User: The target is phosphoribosyltransferase from Campylobacterota.

Target sequence: MIAPMIYYDYKRFCTDVQSLTKQCEAFRPDTILAVARGGMTLGHALSMALDVRNLQSIRTESYDGEVQRNNINVYGSCDLSASKRILVVDDIVDSGQTLMHLMPFLRSLNPAAELKIATLFTKQSALMQPDFSLHEATDWIDFFWERDFLKEGSL

Starting minibinder: RRRRDDDDDDDDILELLKNLVANLLQRFEQAVAANSKLPEATVKVFQEDLEYYVEVYEKHVGDSDDKDLKDKFFKLVKELRDAIKEYLEERKQ

The predicted pose of the binder on its target:
């Protein structure tokens, strides 16, 4: 059975940002770190909604120099040295592999900082669960910021 | 956008965990080599991250019948645990 694809539109996103902001506000983040690329739209929206000026990003990708899977490079220049409460933001936690690599790396950059994770979706089976999330991912999700910018023929 | 990942293969999860512990060990060794005295908070983060990977093993890896992979994972776990313990003891000197 082919799993259905769900289109996640802008109106739903606006409602969800309001909900996720309510979940996150007690944490009082002083820094938002968006996991590029998927977390960039949410990271920007949350930075505005929570009034957090310190919005940064970090990129991860699998590398092909070794036998691929289970190895992830972390790229980017971020400055977390002044941060005390960092909200790490992504669109979805699927397997949790990215976060399993990323979170120890971030903790090593600033061991005194408190890190929490916010996403729109998480899969119940993910190896690492976010601290804040709204929806269970039971289907393949097609986010508006991925689909709406593409030319026809992208599937 | 994320590919759907419904991974029920305990050996695939175990391979991931082995690689994560190996990576954590490498980063600890690099950190010790690069800094004459690591802050205690930094060492504690390595310790906590290692134990979290062990917790993930306990929660998500079923009864794997790949004894070699299991032995490799726990060998790396022990190696990092011992390295951290030795670092902390040497530092008291």
């Amino acid at each position: 059975m082919i799993a259905p694809m769900i289109y996640y539109d802008y109106k739903r996103f606006c409602t969800d940002v309001q909900s996720l902001t309510k979940q996150c506000e007690a944490f009082r983040p002083d820094t938002i770190l968006a996991v590029a690329r998927g977390g960039m739209t949410l990271g920007h929206a949350l930075s505005m909604a929570l009034d957090v000026r310190n919005l940064q990003s970090i990129r991860t990708e699998s590398y092909d120099g070794e036998v691929q899977r289970n190895n992830i490079n972390v790229y980017g220049s971020c400055d977390l040295s002044a941060s005390k409460r960092i909200l790490v933001v992504d669109d979805i936690v699927d397997s949790g592999q990215t976060l399993m690599h990323l979170m120890p790396f971030l903790r090593s950059l600033n061991p005194a900082a408190e890190l929490k994770i916010a996403t729109l979706f998480t899969k119940q089976s993910a190896l690492m669960q976010p601290d804040f999330s709204l929806h269970e991912a039971t289907d393949w999700i097609d986010f508006f910021w991925e689909r709406d910018f593409l030319k026809e023929g992208s599937l | 956008r994320r590919r759907r990942d419904d991974d029920d293969d305990d050996d695939d999860i175990l391979e991931l965990l082995k690689n994560l512990v190996a990576n954590l060990l490498q980063r600890f060794e690099q950190a010790v080599a690069a800094n004459s005295k690591l802050p205690e908070a930094t060492v504690k983060v390595f310790q906590e991250d290692l134990e979290y990977y062990v917790e993930v093993y306990e929660k998500h890896v079923g009864d794997s019948d790949d004894k070699d992979l299991k032995d490799k994972f726990f060998k790396l776990v022990k190696e990092l645990r011992d390295a951290i313990k030795e670092y902390l003891e040497e530092r008291k000197q």

Advisor: All structures and binding changes here are computed, not measured, with each variant judged by how a structure prediction model rates its interface.

User: What happens with Leu16 to Thr, in the binder's first helix?

Advisor: Computed binding goes down. Both side chains rest against the target's Gln97, so the contacts don't explain the drop. Threonine branches close to the backbone and tends to suit helices poorly, which may be the cost. The starting design remains the template.

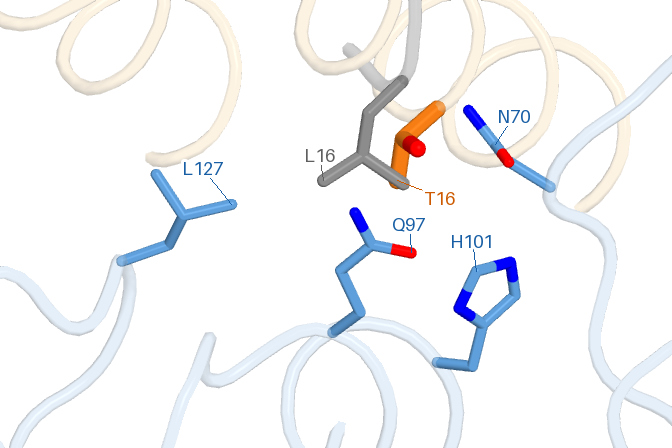
Leu16 to Thr near the target's Gln97 and His101, with the old side chain gray, the new one orange and target residues blue. Dashes in these pictures mark polar contacts in a single prediction; the text follows the consensus of the predictions, so the two can differ.

User: And Leu24 to Phe in the first helix, with Tyr53 to Phe in the second?

Advisor: The pair ranks worse and is dropped. Leu24 only grazes the target's Pro104, whereas both new rings lie against it, and the binder shifts. Phe53 still touches the target's Met100 but lacks the hydroxyl that hydrogen-bonds to its backbone. Losing that bond may outweigh the added nonpolar contact, though neither substitution is tested alone.

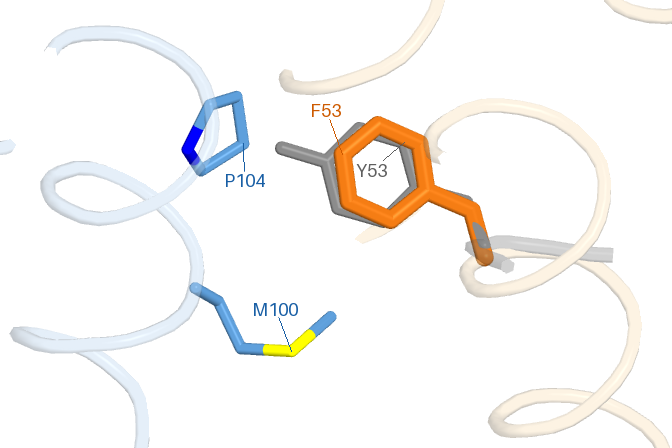
Tyr53 to Phe beside the target's Met100 and Pro104.

User: What about Thr42 to Arg, in the second helix?

Advisor: It is predicted to weaken binding, so Thr42 stays. Arginine sits against the target's Pro111 just as threonine does. A long, charged side chain may be a poor partner for that nonpolar ring, but the contacts show no clear cause.

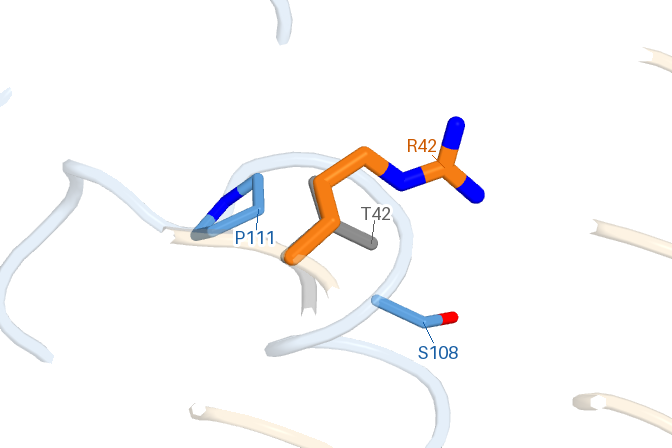
Thr42 to Arg near the target's Ser108 and Pro111.

User: Further along that helix, how does Asp49 to Gln fare?

Advisor: The modelled interaction gets much weaker. Asp49 lies against the target's Pro104 and forms a salt bridge with its Arg107. With neutral glutamine, the binder can no longer be placed reliably, which suggests that the charge pair anchors this helix. The template keeps Asp49.

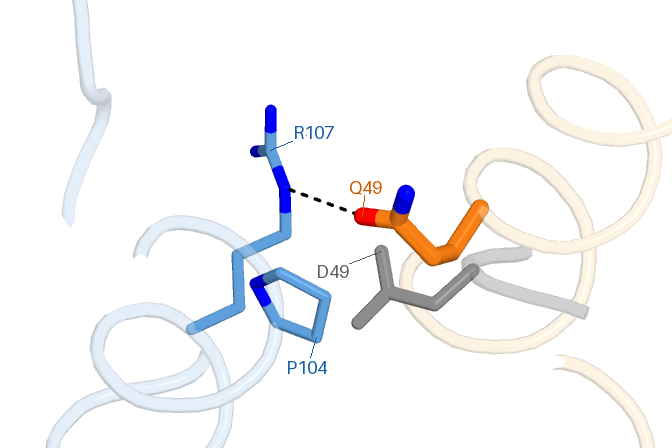
Asp49 to Gln by the target's Pro104 and Arg107.

User: What does Arg3 to Lys do in the binder's N-terminal loop?

Advisor: Computed binding is about the same. Arg3 brushes the target's Asp94 and Trp140. Lysine settles against Trp140 while the binder's Arg4 loses its contact there, so one positive side chain seems to stand in for another. The template is unchanged.

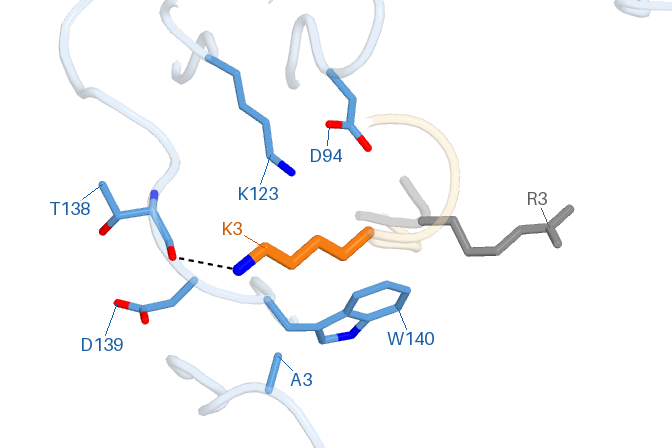
Arg3 to Lys, with target residues including Asp94 and Trp140.

User: Back in the first helix, what about Leu16 to Ala?

Advisor: It ranks about level with the template and is not kept. Alanine hardly reaches the target's Gln97, so leucine's contact there appears dispensable. Since alanine favors helices, this fits the idea that threonine's problem is its shape or polarity.

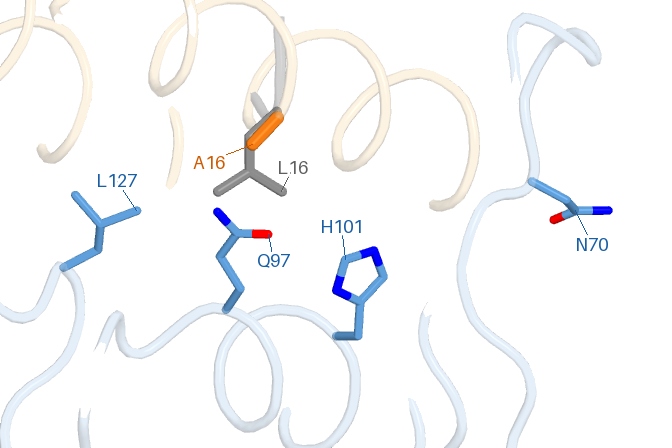
Leu16 to Ala near the target's Gln97 and His101.

User: And Ala41 to Leu, in the second helix?

Advisor: Computed binding goes up. Alanine just skims the target's Pro111, while leucine reaches both Pro111 and Ala112. The longer nonpolar side chain probably covers a hydrophobic patch on this target loop that alanine leaves exposed. This design becomes the template.

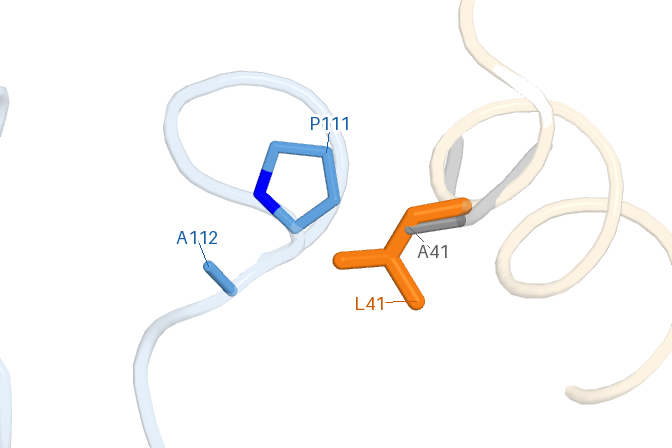
Ala41 to Leu beside the target's Pro111 and Ala112.

User: On that template, what comes of Arg3 to His?

Advisor: The modelled interaction is essentially unchanged. Here Arg3 rests on the target's Asp94, and histidine moves to its Trp140. The loop apparently trades one contact for another of similar worth, and Arg3 stays.

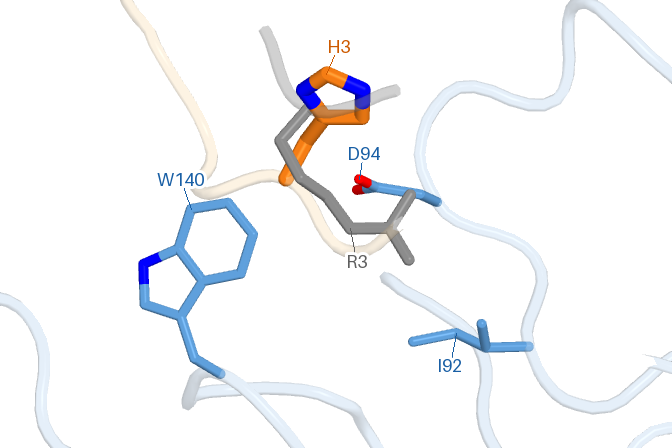
Arg3 to His near the target's Ile92, Asp94 and Trp140.

User: What if Arg27 to Asn, in the first helix, comes with Leu41 to Ala?

Advisor: That ranks far worse and is discarded. Arg27 hydrogen-bonds to the backbone of the target's Pro104, and Leu41 covers its Pro111 and Ala112, but neither shorter replacement holds a contact. The binder shifts, its Asp49 and Tyr53 leave Pro104, and Tyr53 loses its bond to the Met100 backbone. Undoing the earlier gain at position 41 probably accounts for some of the drop, but Asn27 is not tested alone.

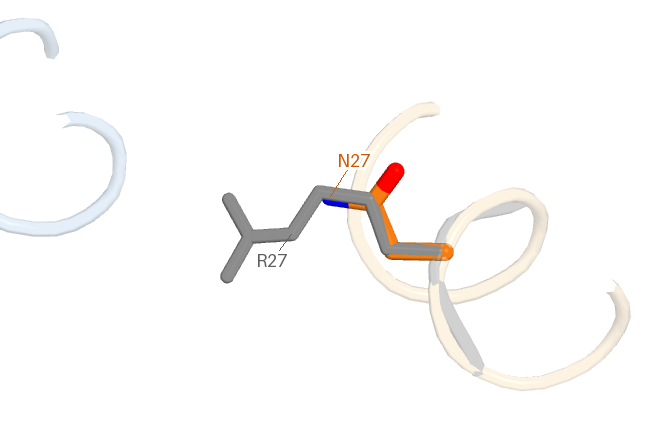
Arg27 to Asn, with the old binder laid onto the new pose and no target residue close enough to draw.

User: How about Asn19 to Tyr in the first helix, plus Val45 to Asp in the second?

Advisor: Computed binding goes down sharply, and the pair is set aside. Asn19 has no consistent target contact, while Val45 nestles against the target's Arg107 and Pro111. The variant has no dependable placement, so its contacts can't be read. A charge in valine's snug spot could be costly even near an arginine, but the bulky tyrosine may also contribute.

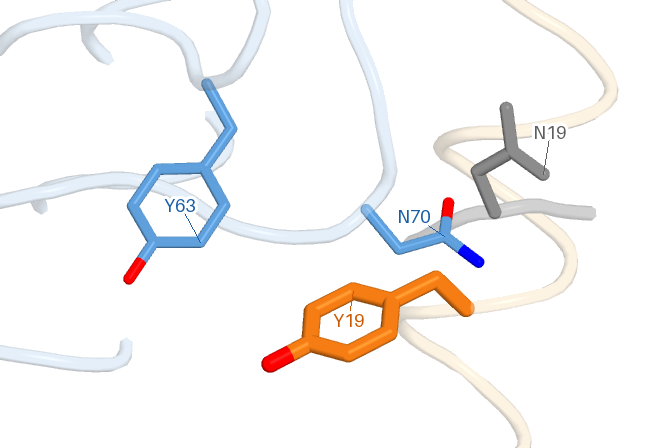
Asn19 to Tyr near the target's Tyr63 and Asn70.

User: What follows from Arg1 to His, at the N-terminus, with Arg27 to Glu?

Advisor: Together they are predicted to weaken binding, so the template stands. Neither residue at position 1 holds onto the target in these models. Glutamate cannot donate Arg27's hydrogen bond to the target's Pro104 backbone and only brushes its Arg69. The binder shifts, and Tyr53 again loses its bond to the target's Met100. Position 27 is the likelier cause, though it is not isolated.

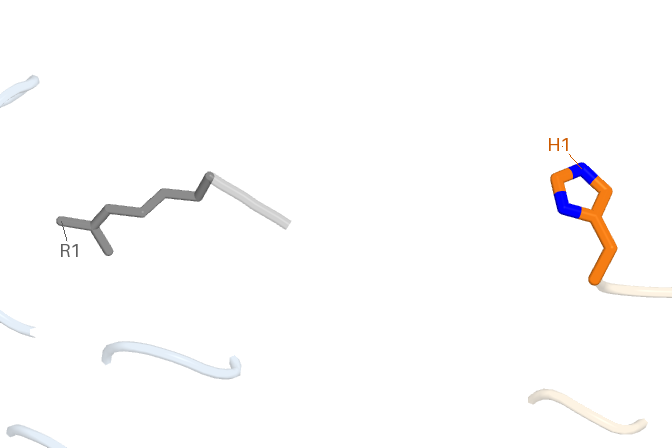
Arg1 to His, with the old binder laid onto the new pose and no target residue near enough to show.

User: And Leu20 to Met, in the first helix?

Advisor: The modelled interaction gets far weaker. Leu20 fits against the target's Met100 and His101, but methionine keeps only His101. The binder moves, and its Tyr53 comes away from the target's Pro104. Both side chains are hydrophobic, so leucine's branched shape is probably what seats the helix. Leu20 stays.

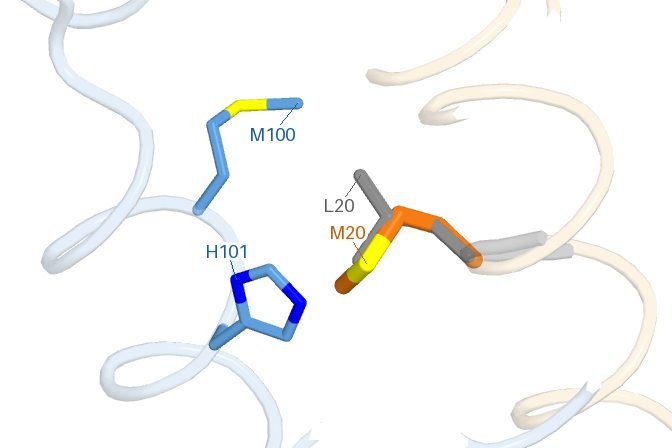
Leu20 to Met against the target's Met100 and His101.

User: What does Arg3 to Lys do now that the template carries Leu41?

Advisor: It ranks about the same and is not adopted. Arginine's contact with the target's Asp94 gives way to glancing ones with Asp94 and Trp140, and the binder's position changes. This part of the loop seems to tolerate several arrangements.

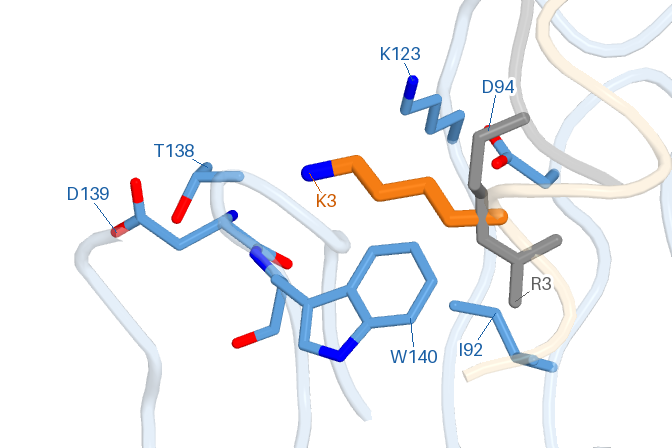
Arg3 to Lys among target residues including Asp94, Lys123 and Trp140.

User: What about Asp8 to Leu in the N-terminal loop, with His60 to Arg in the second helix?

Advisor: This pair is predicted to strengthen binding and becomes the template. Asp8 has no stable contact, whereas leucine lies against the target's Gln97. Arg60 keeps histidine's contact with the target's Leu127 and adds hydrogen bonds to the backbone of Ser125 and Ala126, as suits a long donor side chain facing a loop. The binder shifts, and its Asp7 gains a salt bridge to the target's Lys123 and a hydrogen bond to Ser125. Either substitution, or both, could be responsible.

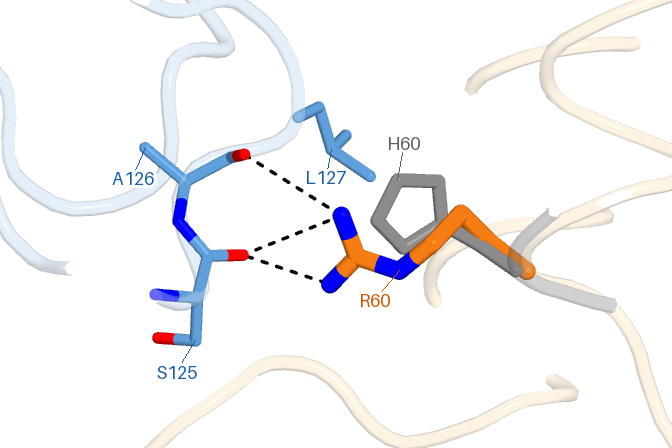
His60 to Arg beside the target's Ser125, Ala126 and Leu127.

User: How do Arg3 to His and Asp6 to Gly fare together in that N-terminal loop?

Advisor: Computed binding holds about steady, and the template is retained. Arg3 now lies against the target's Trp140 and Ile141, bonds to the Ile141 backbone and forms a salt bridge with Glu146. Histidine keeps none of this. However, where Asp6 only grazes the target's Lys123, the backbone of Gly6 hydrogen-bonds to its Asp94, and the binder's Asp5 touches and bonds to the target's Ser95. These gains may offset the losses.

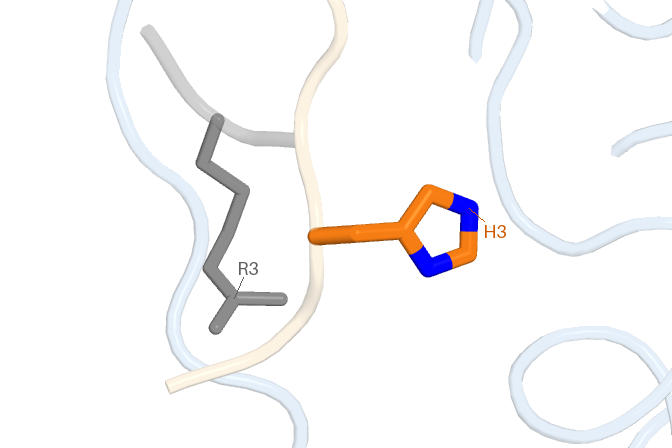
Arg3 to His, with the old binder laid onto the new pose and no target residue within drawing range.

User: And Phe46 to His with Asp49 to Ser, both in the second helix?

Advisor: They rank far worse and are not kept. In the template, Phe46 only skims the target's Ser108, while Asp49 touches Pro104 and pairs with Arg107. The variant cannot be placed with confidence. Serine removes the negative charge, as glutamine does, which may be enough to explain the result, though His46 could add to it.

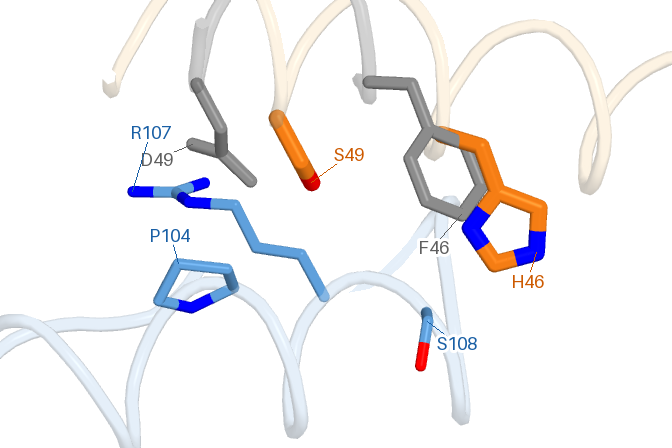
Asp49 to Ser and Phe46 to His near the target's Pro104, Arg107 and Ser108.

User: Which design comes out best overall?

Advisor: The one carrying Asp8 to Leu, Ala41 to Leu and His60 to Arg. It ranks far better than the start, and its interface is predicted with confidence.

Final sequence: RRRRDDDLDDDDILELLKNLVANLLQRFEQAVAANSKLPELTVKVFQEDLEYYVEVYEKRVGDSDDKDLKDKFFKLVKELRDAIKEYLEERKQ

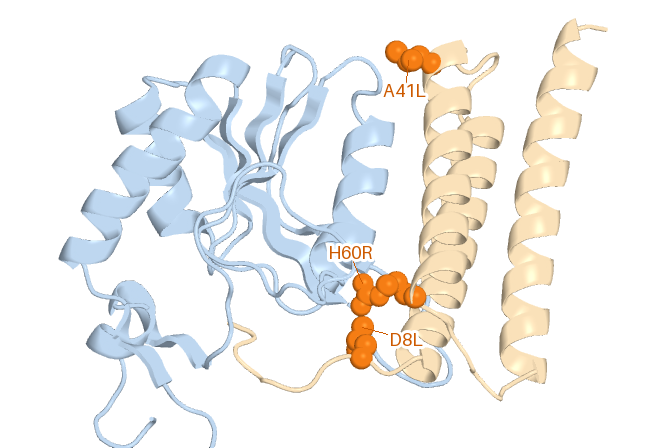
The final complex, with the target pale blue, the binder pale orange and side chains that differ from the start as orange spheres.

User: What does this target want from a binder?

Advisor: The predictions favor a close fit along the target helix bearing Met100, His101, Pro104 and Arg107. The clearest preferences on the binder are for leucine at 20 and a negative charge at 49, paired with Arg107. With less direct evidence, they favor Tyr53 for its bond to the Met100 backbone, nonpolar Val45, and Arg27, which in the final model bonds to the target's Ser108. The binder's Tyr52 and Val56 also cover Met100, but are never varied.

On the flanks, the predictions favor a larger hydrophobic side chain at 41, over the target's Pro111 and Ala112. They also favor Leu8 against Gln97 combined with Arg60 donating hydrogen bonds to the Ser125 and Ala126 backbone. Binder position 3 is tolerant, and 16 accepts alanine.

They argue against neutralizing Asp49, and against methionine at 20, threonine at 16 or arginine at 42. Replacing Arg27, removing Tyr53's hydroxyl and putting a charge at 45 also look unfavorable, though each is seen only alongside another substitution.